Mutating a nanobody against ribosomal protein uS15c

The surface that this nanobody came to cover was largely helical, with nonpolar side chains set among charged and polar ones. It belonged to the small ribosomal subunit protein uS15c from Mamiellales. Everything said here about structures and binding came from computational prediction, not from measurement.

Target sequence: MTRPNLDDESIQMFKTGPNDTGSSSLQIALLTKRIESLTEHLLVNKKDYACQRGLRILLGQRSRLMKYLMKKDRAEYERVMDGLNLRIKSA

Starting nanobody: QVQLVESGGGLVQAGGSLRLSCAASGFTYTILLMAWYRQAPGKEREWVAAIISSKGKTKYADSVKGRFTISRDNAKNTVYLQMNSLKPEDTAVYYCYVFDEDQYWGQGTQVTVSA

Structure prediction before any mutation:
């Protein structure tokens, strides 16, 4: 099944064009939203080890997409990281 | 090297305030989740407060809502816990917790609230 509501305003800003449903930028945003939801669940369900494993998988997927986007299009990477408040600090 | 450095614990009278800090270093990516847990003698470690970095969403255990405030400085990867209206039952070792692919715990800082 597709994810609920790709028309969510908080996701729309990460589309690279009006018909974008699968870009790296959009995928990173969707993964981030799902990661946050699972993280909230784990705060009070710390022994849900299946959820912990699923969360590690999602984080790995997002990390790989972020690395890809950074190499492919640095400006877009910066836009996505800033919009999701995921900024990496460097000296 | 990943390091979590906690500070701000101590002894305070009931009704008083303390501010805990946890500075996280050694991370190459923005930390997803920063949280505080606590463990009183003879009890299990319990969640107190959390902040989820991308949206700044905060969550609190019912026992501390309205008294504790979690915040973070993303530029410094530092999380804070402002504890107001402290009660003797808040006495515990407070642990900084970070989740970023793996779980990381600080060494703990003692908070003691005297009557």
């Amino acid at each position: 099944m597709t994810r609920p509501n790709l028309d969510d305003e908080s996701i729309q800003m990460f589309k690279t064009g009006p018909n974008d449903t699968g870009s790296s930028s959009l995928q990173i945003a969707l993964l981030t939203k799902r990661i946050e939801s699972l993280t909230e669940h784990l705060l009070v369900n710390k022994k849900d080890y299946a959820c912990q494993r699923g969360l590690r998988i999602l984080l790995g997927q997002r990390s790989r997409l972020m690395k890809y986007l950074m190499k492919k299009d640095r400006a877009e990477y910066e836009r996505v990281m800033d919009g999701l408040n995921l900024r990496i600090k460097s000296a | 090297q990943v390091q979590l450095v906690e500070s701000g614990g101590g002894l305070v009278q009931a009704g008083g305030s303390l501010r805990l800090s946890c500075a996280a270093s050694g991370f190459t990516y923005t930390i997803l989740l920063m949280a505080w847990y606590r463990q009183a003698p003879g009890k299990e470690r319990e969640w107190v407060a959390a902040i989820i970095s991308s949206k700044g969403k905060t969550k609190y255990a019912d026992s501390v809502k309205g008294r504790f405030t979690i915040s973070r400085d993303n530029a410094k990867n530092t999380v804070y816990l402002q504890m107001n209206s402290l009660k003797p039952e808040d006495t515990a070792v407070y642990y900084c917790y970070v989740f970023d692919e793996d779980q990381y715990w600080g060494q703990g800082t003692q908070v003691t609230v005297s009557a």

Residues were numbered sequentially along each chain, not by an antibody scheme. Each step mutated the template, meaning the best binder so far, and was compared with it. The starting template had no reliably predicted position on the target.

Step 1. The binder's CDR1 received lysine in place of Thr28 and asparagine in place of Thr30, neither of which had a known target partner. According to the prediction, this made the binder no better or worse at holding the target. Its placement remained uncertain, and the template was kept.

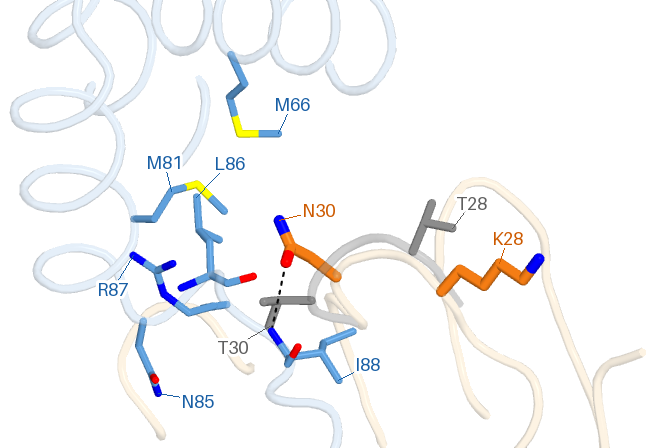
Lysine in place of Thr28 and asparagine in place of Thr30 near target Met66, Leu86 and Ile88, with old side chains gray, new ones orange and target residues blue. Here and below, any dashes link polar atoms that lie close in one sampled model; the discussion ignores those that don't recur across predictions.

Step 2. Alanine went in place of Thr30, and leucine in place of Ser53 in CDR2, again at positions without assignable contacts. The predicted interaction with the target was essentially unaffected. These more nonpolar side chains produced no settled pose, and neither was retained.

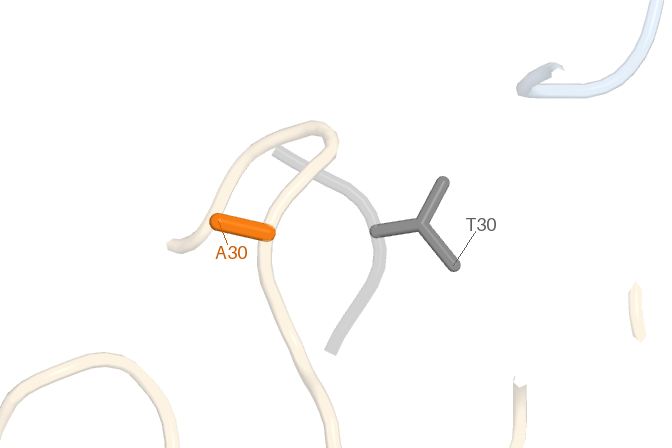
Alanine in place of Thr30, with the old binder overlaid on the new pose and no target residue close enough to draw.

Step 3. Histidine was put in place of Ser53, and phenylalanine in place of Gln103 in CDR3; what the old residues touched was unknown. With these rings, the binder was predicted to grip the target about as well as before. No dependable contacts emerged, and the template stood.

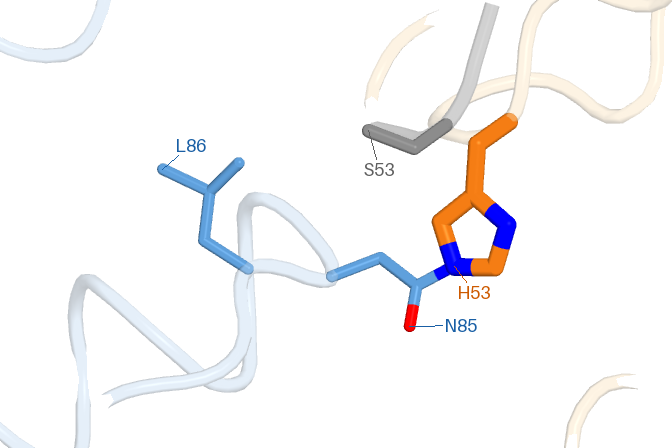
Histidine in place of Ser53, beside target Asn85 and Leu86.

Step 4. Aspartate went in place of Ala50 in CDR2 and leucine in place of Asp102 in CDR3, neither having an established partner. Afterwards, the modelled binder held the target more loosely than the template did. With both poses uncertain, contacts could not explain the decline, and the pair was dropped.

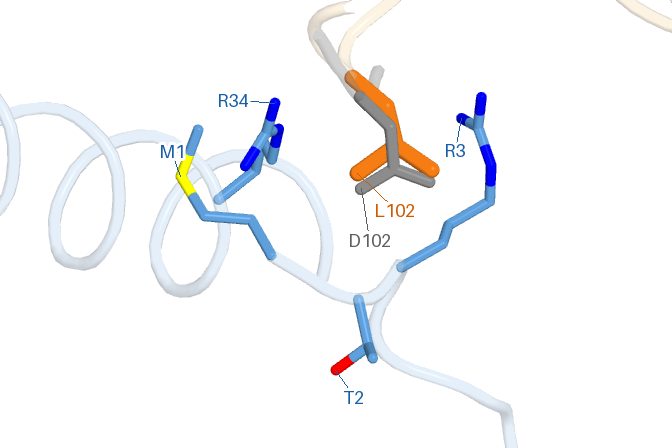
Leucine in place of Asp102 near target Met1, Arg3 and Arg34, with the old binder overlaid on the new pose.

Step 5. The mutations were isoleucine in place of Thr28 and phenylalanine in place of Ser53, both at sites with undefined contacts. The predicted hold was neither tighter nor looser. Extra hydrophobic bulk did not settle the binder on the target, so the starting sequence remained the template.

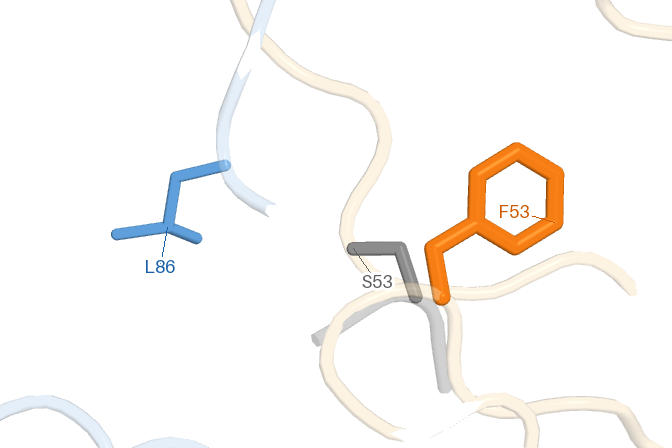
Phenylalanine in place of Ser53, next to target Leu86.

Step 6. Threonine went in place of Ile52 in CDR2 and glutamate in place of Gln103, whose contacts were likewise unresolved. Predicted binding improved, and this variant became the template. A credible pose appeared, with Thr52 resting against the target's Thr39 and Leu43, and Glu103 hydrogen-bonded to the target's Gln52. The smaller threonine may have fitted the helix more easily, and a carboxylate is a good acceptor for a glutamine amide, but the two contributions could not be separated.

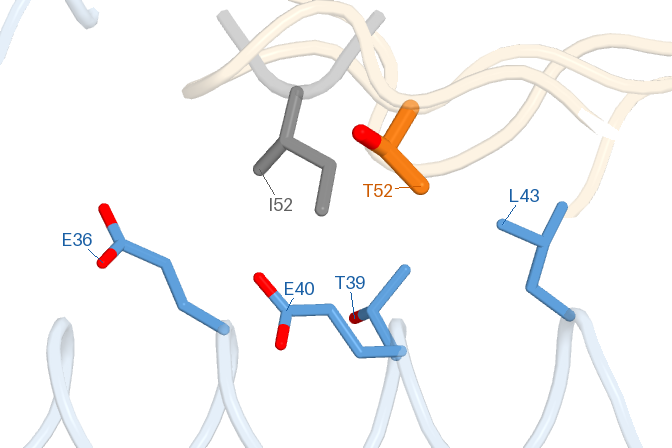
Threonine in place of Ile52, with target Glu36, Thr39, Glu40 and Leu43.

Step 7. Phenylalanine went in place of Lys57, which had lain against the target's Glu40 in a salt bridge, and valine in place of Asp102, which had paired with the target's Arg56. The prediction made this binder far worse at holding the target. It no longer had a trustworthy pose, probably because nonpolar side chains could not replace charge pairs in CDR2 and CDR3. Both mutations were discarded.

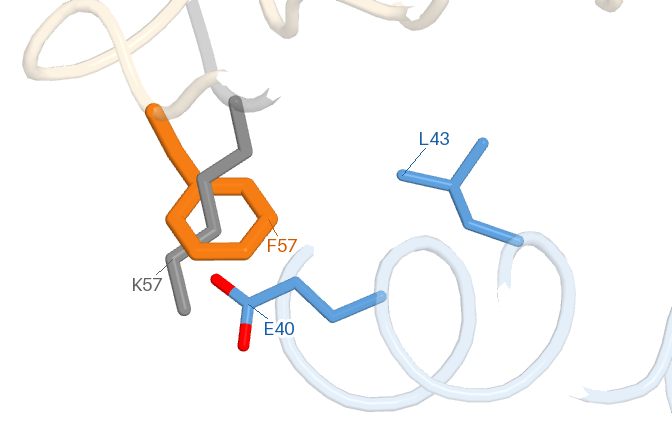
Phenylalanine in place of Lys57, near target Glu40 and Leu43.

Step 8. CDR3 received isoleucine in place of Phe99 and glycine in place of Asp100. Phe99 had nestled against the target's Leu42, Gln52 and Leu55, while Asp100 had only grazed the target's Leu59. The computed interaction suffered greatly, and the template was kept. The variant's placement became uncertain. Isoleucine may have covered the leucines less well than a broad ring, or glycine may have made the loop too flexible.

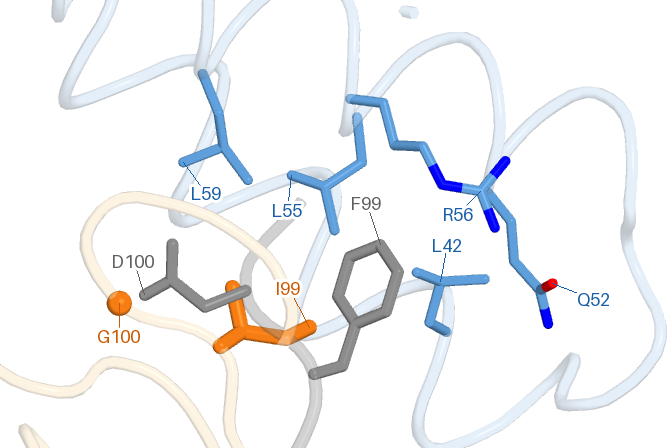
Isoleucine in place of Phe99 and glycine in place of Asp100, with target Leu42, Gln52, Leu55, Arg56 and Leu59.

Step 9. Glutamine went in place of Tyr29, which had leaned on the target's Met66 and Met81. Aspartate went in place of Glu101, which had packed against the target's Arg56 and Leu59 and made a backbone hydrogen bond to that arginine. With this pair, the binder was predicted to grip far worse, and neither mutation was kept. No reliable pose survived. Removing a ring and shortening a side chain plausibly both cost packing surface.

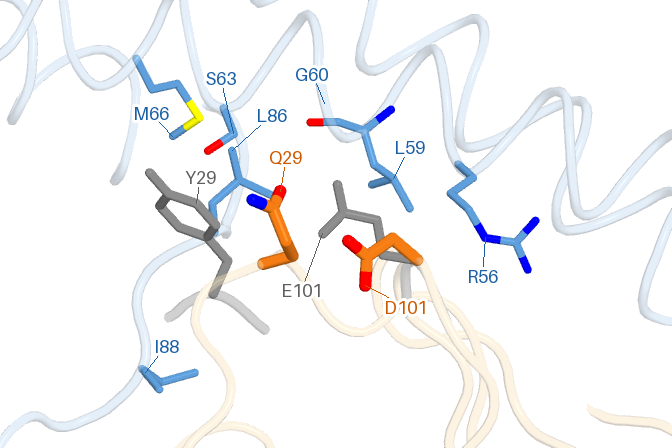
Glutamine in place of Tyr29 and aspartate in place of Glu101 near target Arg56, Leu59 and Met66, with the variant overlaid on the earlier pose.

Step 10. Arginine went in place of Ser54, which had touched the target's Glu36, and serine in place of Asp100, at the fringe of the target's Leu59. The modelled binder then held on more tightly than the template, and replaced it. Arg54 reached the backbone of the target's Leu84 with a hydrogen bond, while Ser100 stayed marginal. CDR1 also rearranged: Tyr29 left the target's methionines for its Leu59 and Ser63, and Thr30 traded a backbone hydrogen bond with the target's Leu86 for a bond to its Arg62. Arginine's reach may have helped, though neither mutation was tested alone.

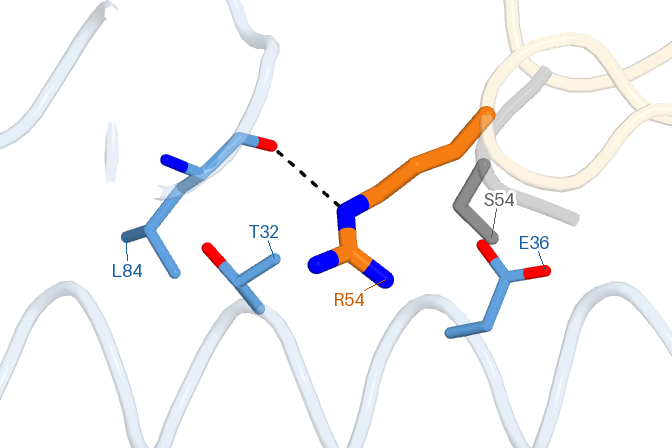
Arginine in place of Ser54, with target Thr32, Glu36 and Leu84.

Step 11. The mutations were tyrosine in place of Arg54, which had bonded to the target's Leu84 backbone, and arginine in place of Lys57, the partner of the target's Glu40. The predicted hold was far looser, so the template stayed. Tyr54 hydrogen-bonded to the target's Ser10 and lay against its Thr32, Glu36 and Leu84, while Arg57 bridged its Glu36 and Glu40. However, the pose shifted, and Tyr29 and Thr30 lost the contacts acquired in step 10. Attractive local bonds apparently did not compensate for a poorer overall fit.

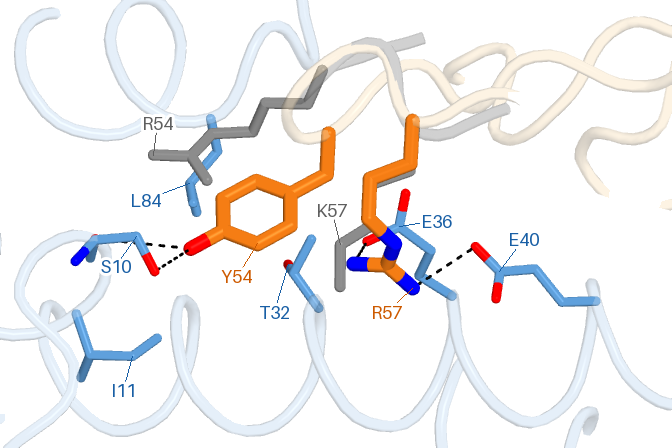
Tyrosine in place of Arg54 and arginine in place of Lys57 near target Ser10, Glu36, Glu40 and Leu84, with the old binder overlaid on the new pose.

Step 12. CDR1 received glutamate in place of Thr30, which had hydrogen-bonded to the target's Arg62, and isoleucine in place of Leu33, which had touched the target's Leu43. Computed binding improved, and both mutations entered the template. Glu30 formed a salt bridge with the target's Arg62, and Ile33 settled against the target's Thr39 and Leu42. Charge pairing, repacking or both presumably outweighed the costs: a few packing contacts disappeared elsewhere, and the binder's Arg54 came near the similarly charged target Arg62.

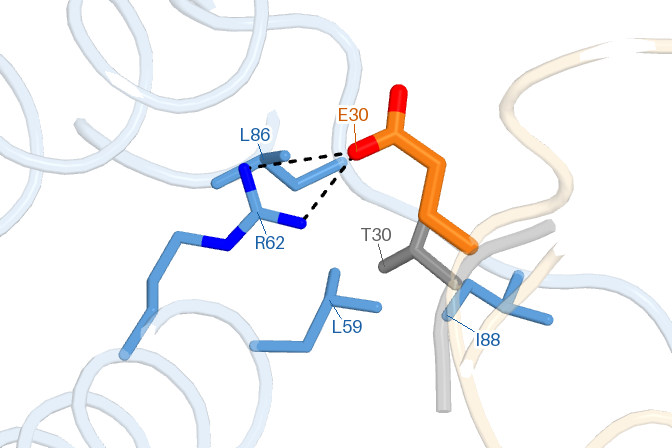
Glutamate in place of Thr30, with target Leu59, Arg62, Leu86 and Ile88.

Step 13. Serine went in place of Thr28 and tryptophan in place of Ile51, residues that had merely brushed the target's Ile88 and Leu43, respectively. According to the prediction, the binder became far worse at holding the target, and the variant was set aside. Ser28 remained peripheral, Trp51 found no lasting partner, and Glu103 lost its packing against the target's Gln52. These small contact changes hardly explained so large a decline. Position 51 usually faces a nanobody's core, so tryptophan may have distorted CDR2.

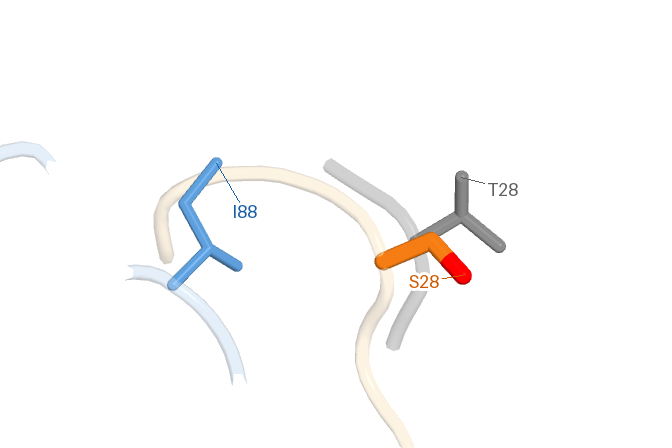
Serine in place of Thr28, beside target Ile88.

Step 14. Glycine went in place of Glu30, the partner of the target's Arg62, and serine in place of Glu103, which had packed against and hydrogen-bonded to the target's Gln52. The predicted interaction suffered heavily, leaving the template unchanged. Gly30 made no persistent contact, and Ser103 scarcely reached the glutamine. Both side chains were probably too short for their former roles, and relieving the repulsion between the binder's Arg54 and the target's Arg62 did not make up for it.

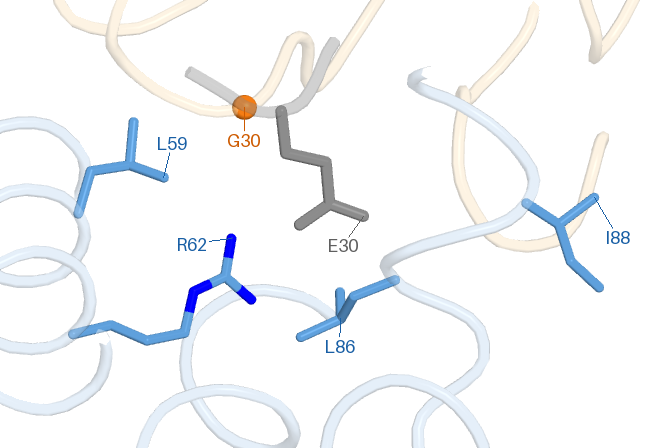
Glycine in place of Glu30, with target Leu59, Arg62, Leu86 and Ile88.

Step 15. Lysine went in place of Arg54, which by now formed a salt bridge with the target's Glu36 besides bonding to its Leu84 backbone. Tyrosine went in place of Phe99, which lay against the target's Leu42, Gln52 and Leu55. With these conservative mutations, the binder was predicted to grip worse, and neither was adopted. Lys54 reproduced arginine's contacts, and Tyr99 kept the packing and added a hydrogen bond to the backbone of the target's Gln52. Glu103 lost its packing on that glutamine, perhaps crowded by the new hydroxyl, but the contacts gave no clear explanation.

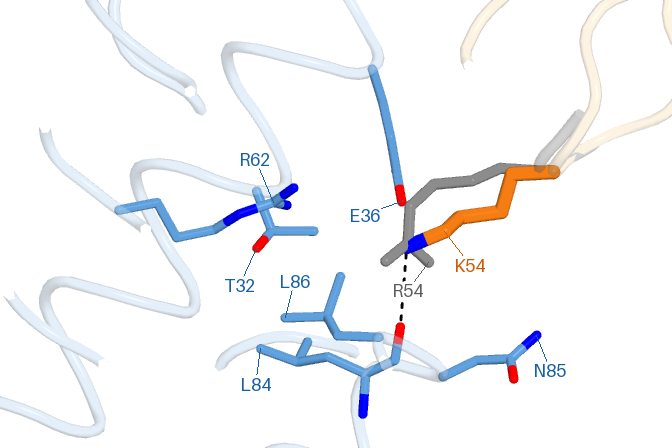
Lysine in place of Arg54, with target Glu36, Arg62 and Leu84.

Step 16. Glutamine went in place of Tyr29, now resting on the target's Leu59 and Ser63, and arginine in place of Ile33, which touched the target's Thr39 and Leu42. The modelled variant held on more loosely than the template and was not kept. Gln29 still touched the target's Leu59 and hydrogen-bonded to its Ser63. Arg33 moved to the target's Leu43, and Phe99 lost contact with the target's Leu42. Uncovering that leucine may have mattered, as may losing the ring at 29, which had also accompanied the decline in step 9.

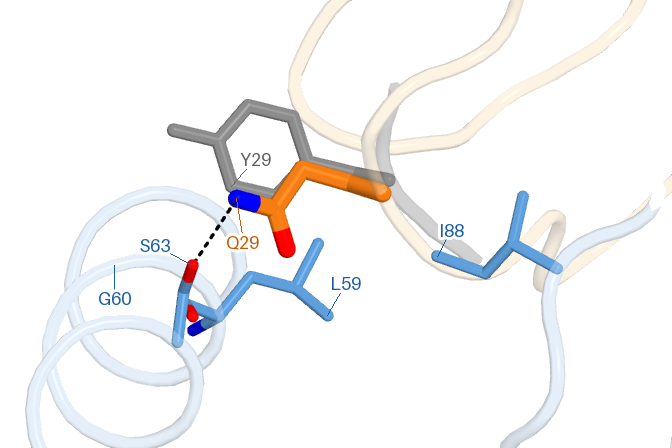
Glutamine in place of Tyr29, with target Leu59, Gly60, Ser63 and Ile88.

The best design was the template from step 12, carrying Glu30, Ile33, Thr52, Arg54, Ser100 and Glu103. It had a confidently modelled interface and was predicted to bind far better than the starting nanobody.

Final nanobody: QVQLVESGGGLVQAGGSLRLSCAASGFTYEILIMAWYRQAPGKEREWVAAITSRKGKTKYADSVKGRFTISRDNAKNTVYLQMNSLKPEDTAVYYCYVFSEDEYWGQGTQVTVSA

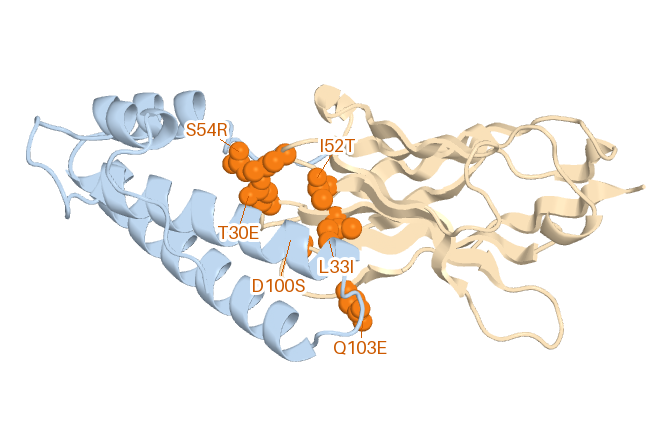
The whole final complex, with the target pale blue, the binder pale orange and side chains that differ from the start as orange spheres.

Because mutations came in pairs, preferences at single positions remained inferences. The predictions favored close packing over the target's Thr39 and its leucines at 42, 43, 55 and 59, supplied by aromatic Tyr29 and Phe99, aliphatic Leu32 and Ile33, and compact Thr52. Around that patch they favored complementary charges: the binder's Arg54, Lys55 and Lys57 facing the target's Glu36 and Glu40, and the binder's Glu30 and Asp102 facing the target's Arg62 and Arg56, respectively. The binder's Glu101 and Glu103 appeared to need their length to engage the target's Arg56 and Gln52.

The predictions argued against stripping those charges, shortening the glutamates, replacing the rings at binder positions 29 and 99, or introducing arginine at 33 or tryptophan at 51. Even conservative mutations and added hydrogen bonds were no guarantee of better predicted binding when the surrounding packing or the pose was disturbed.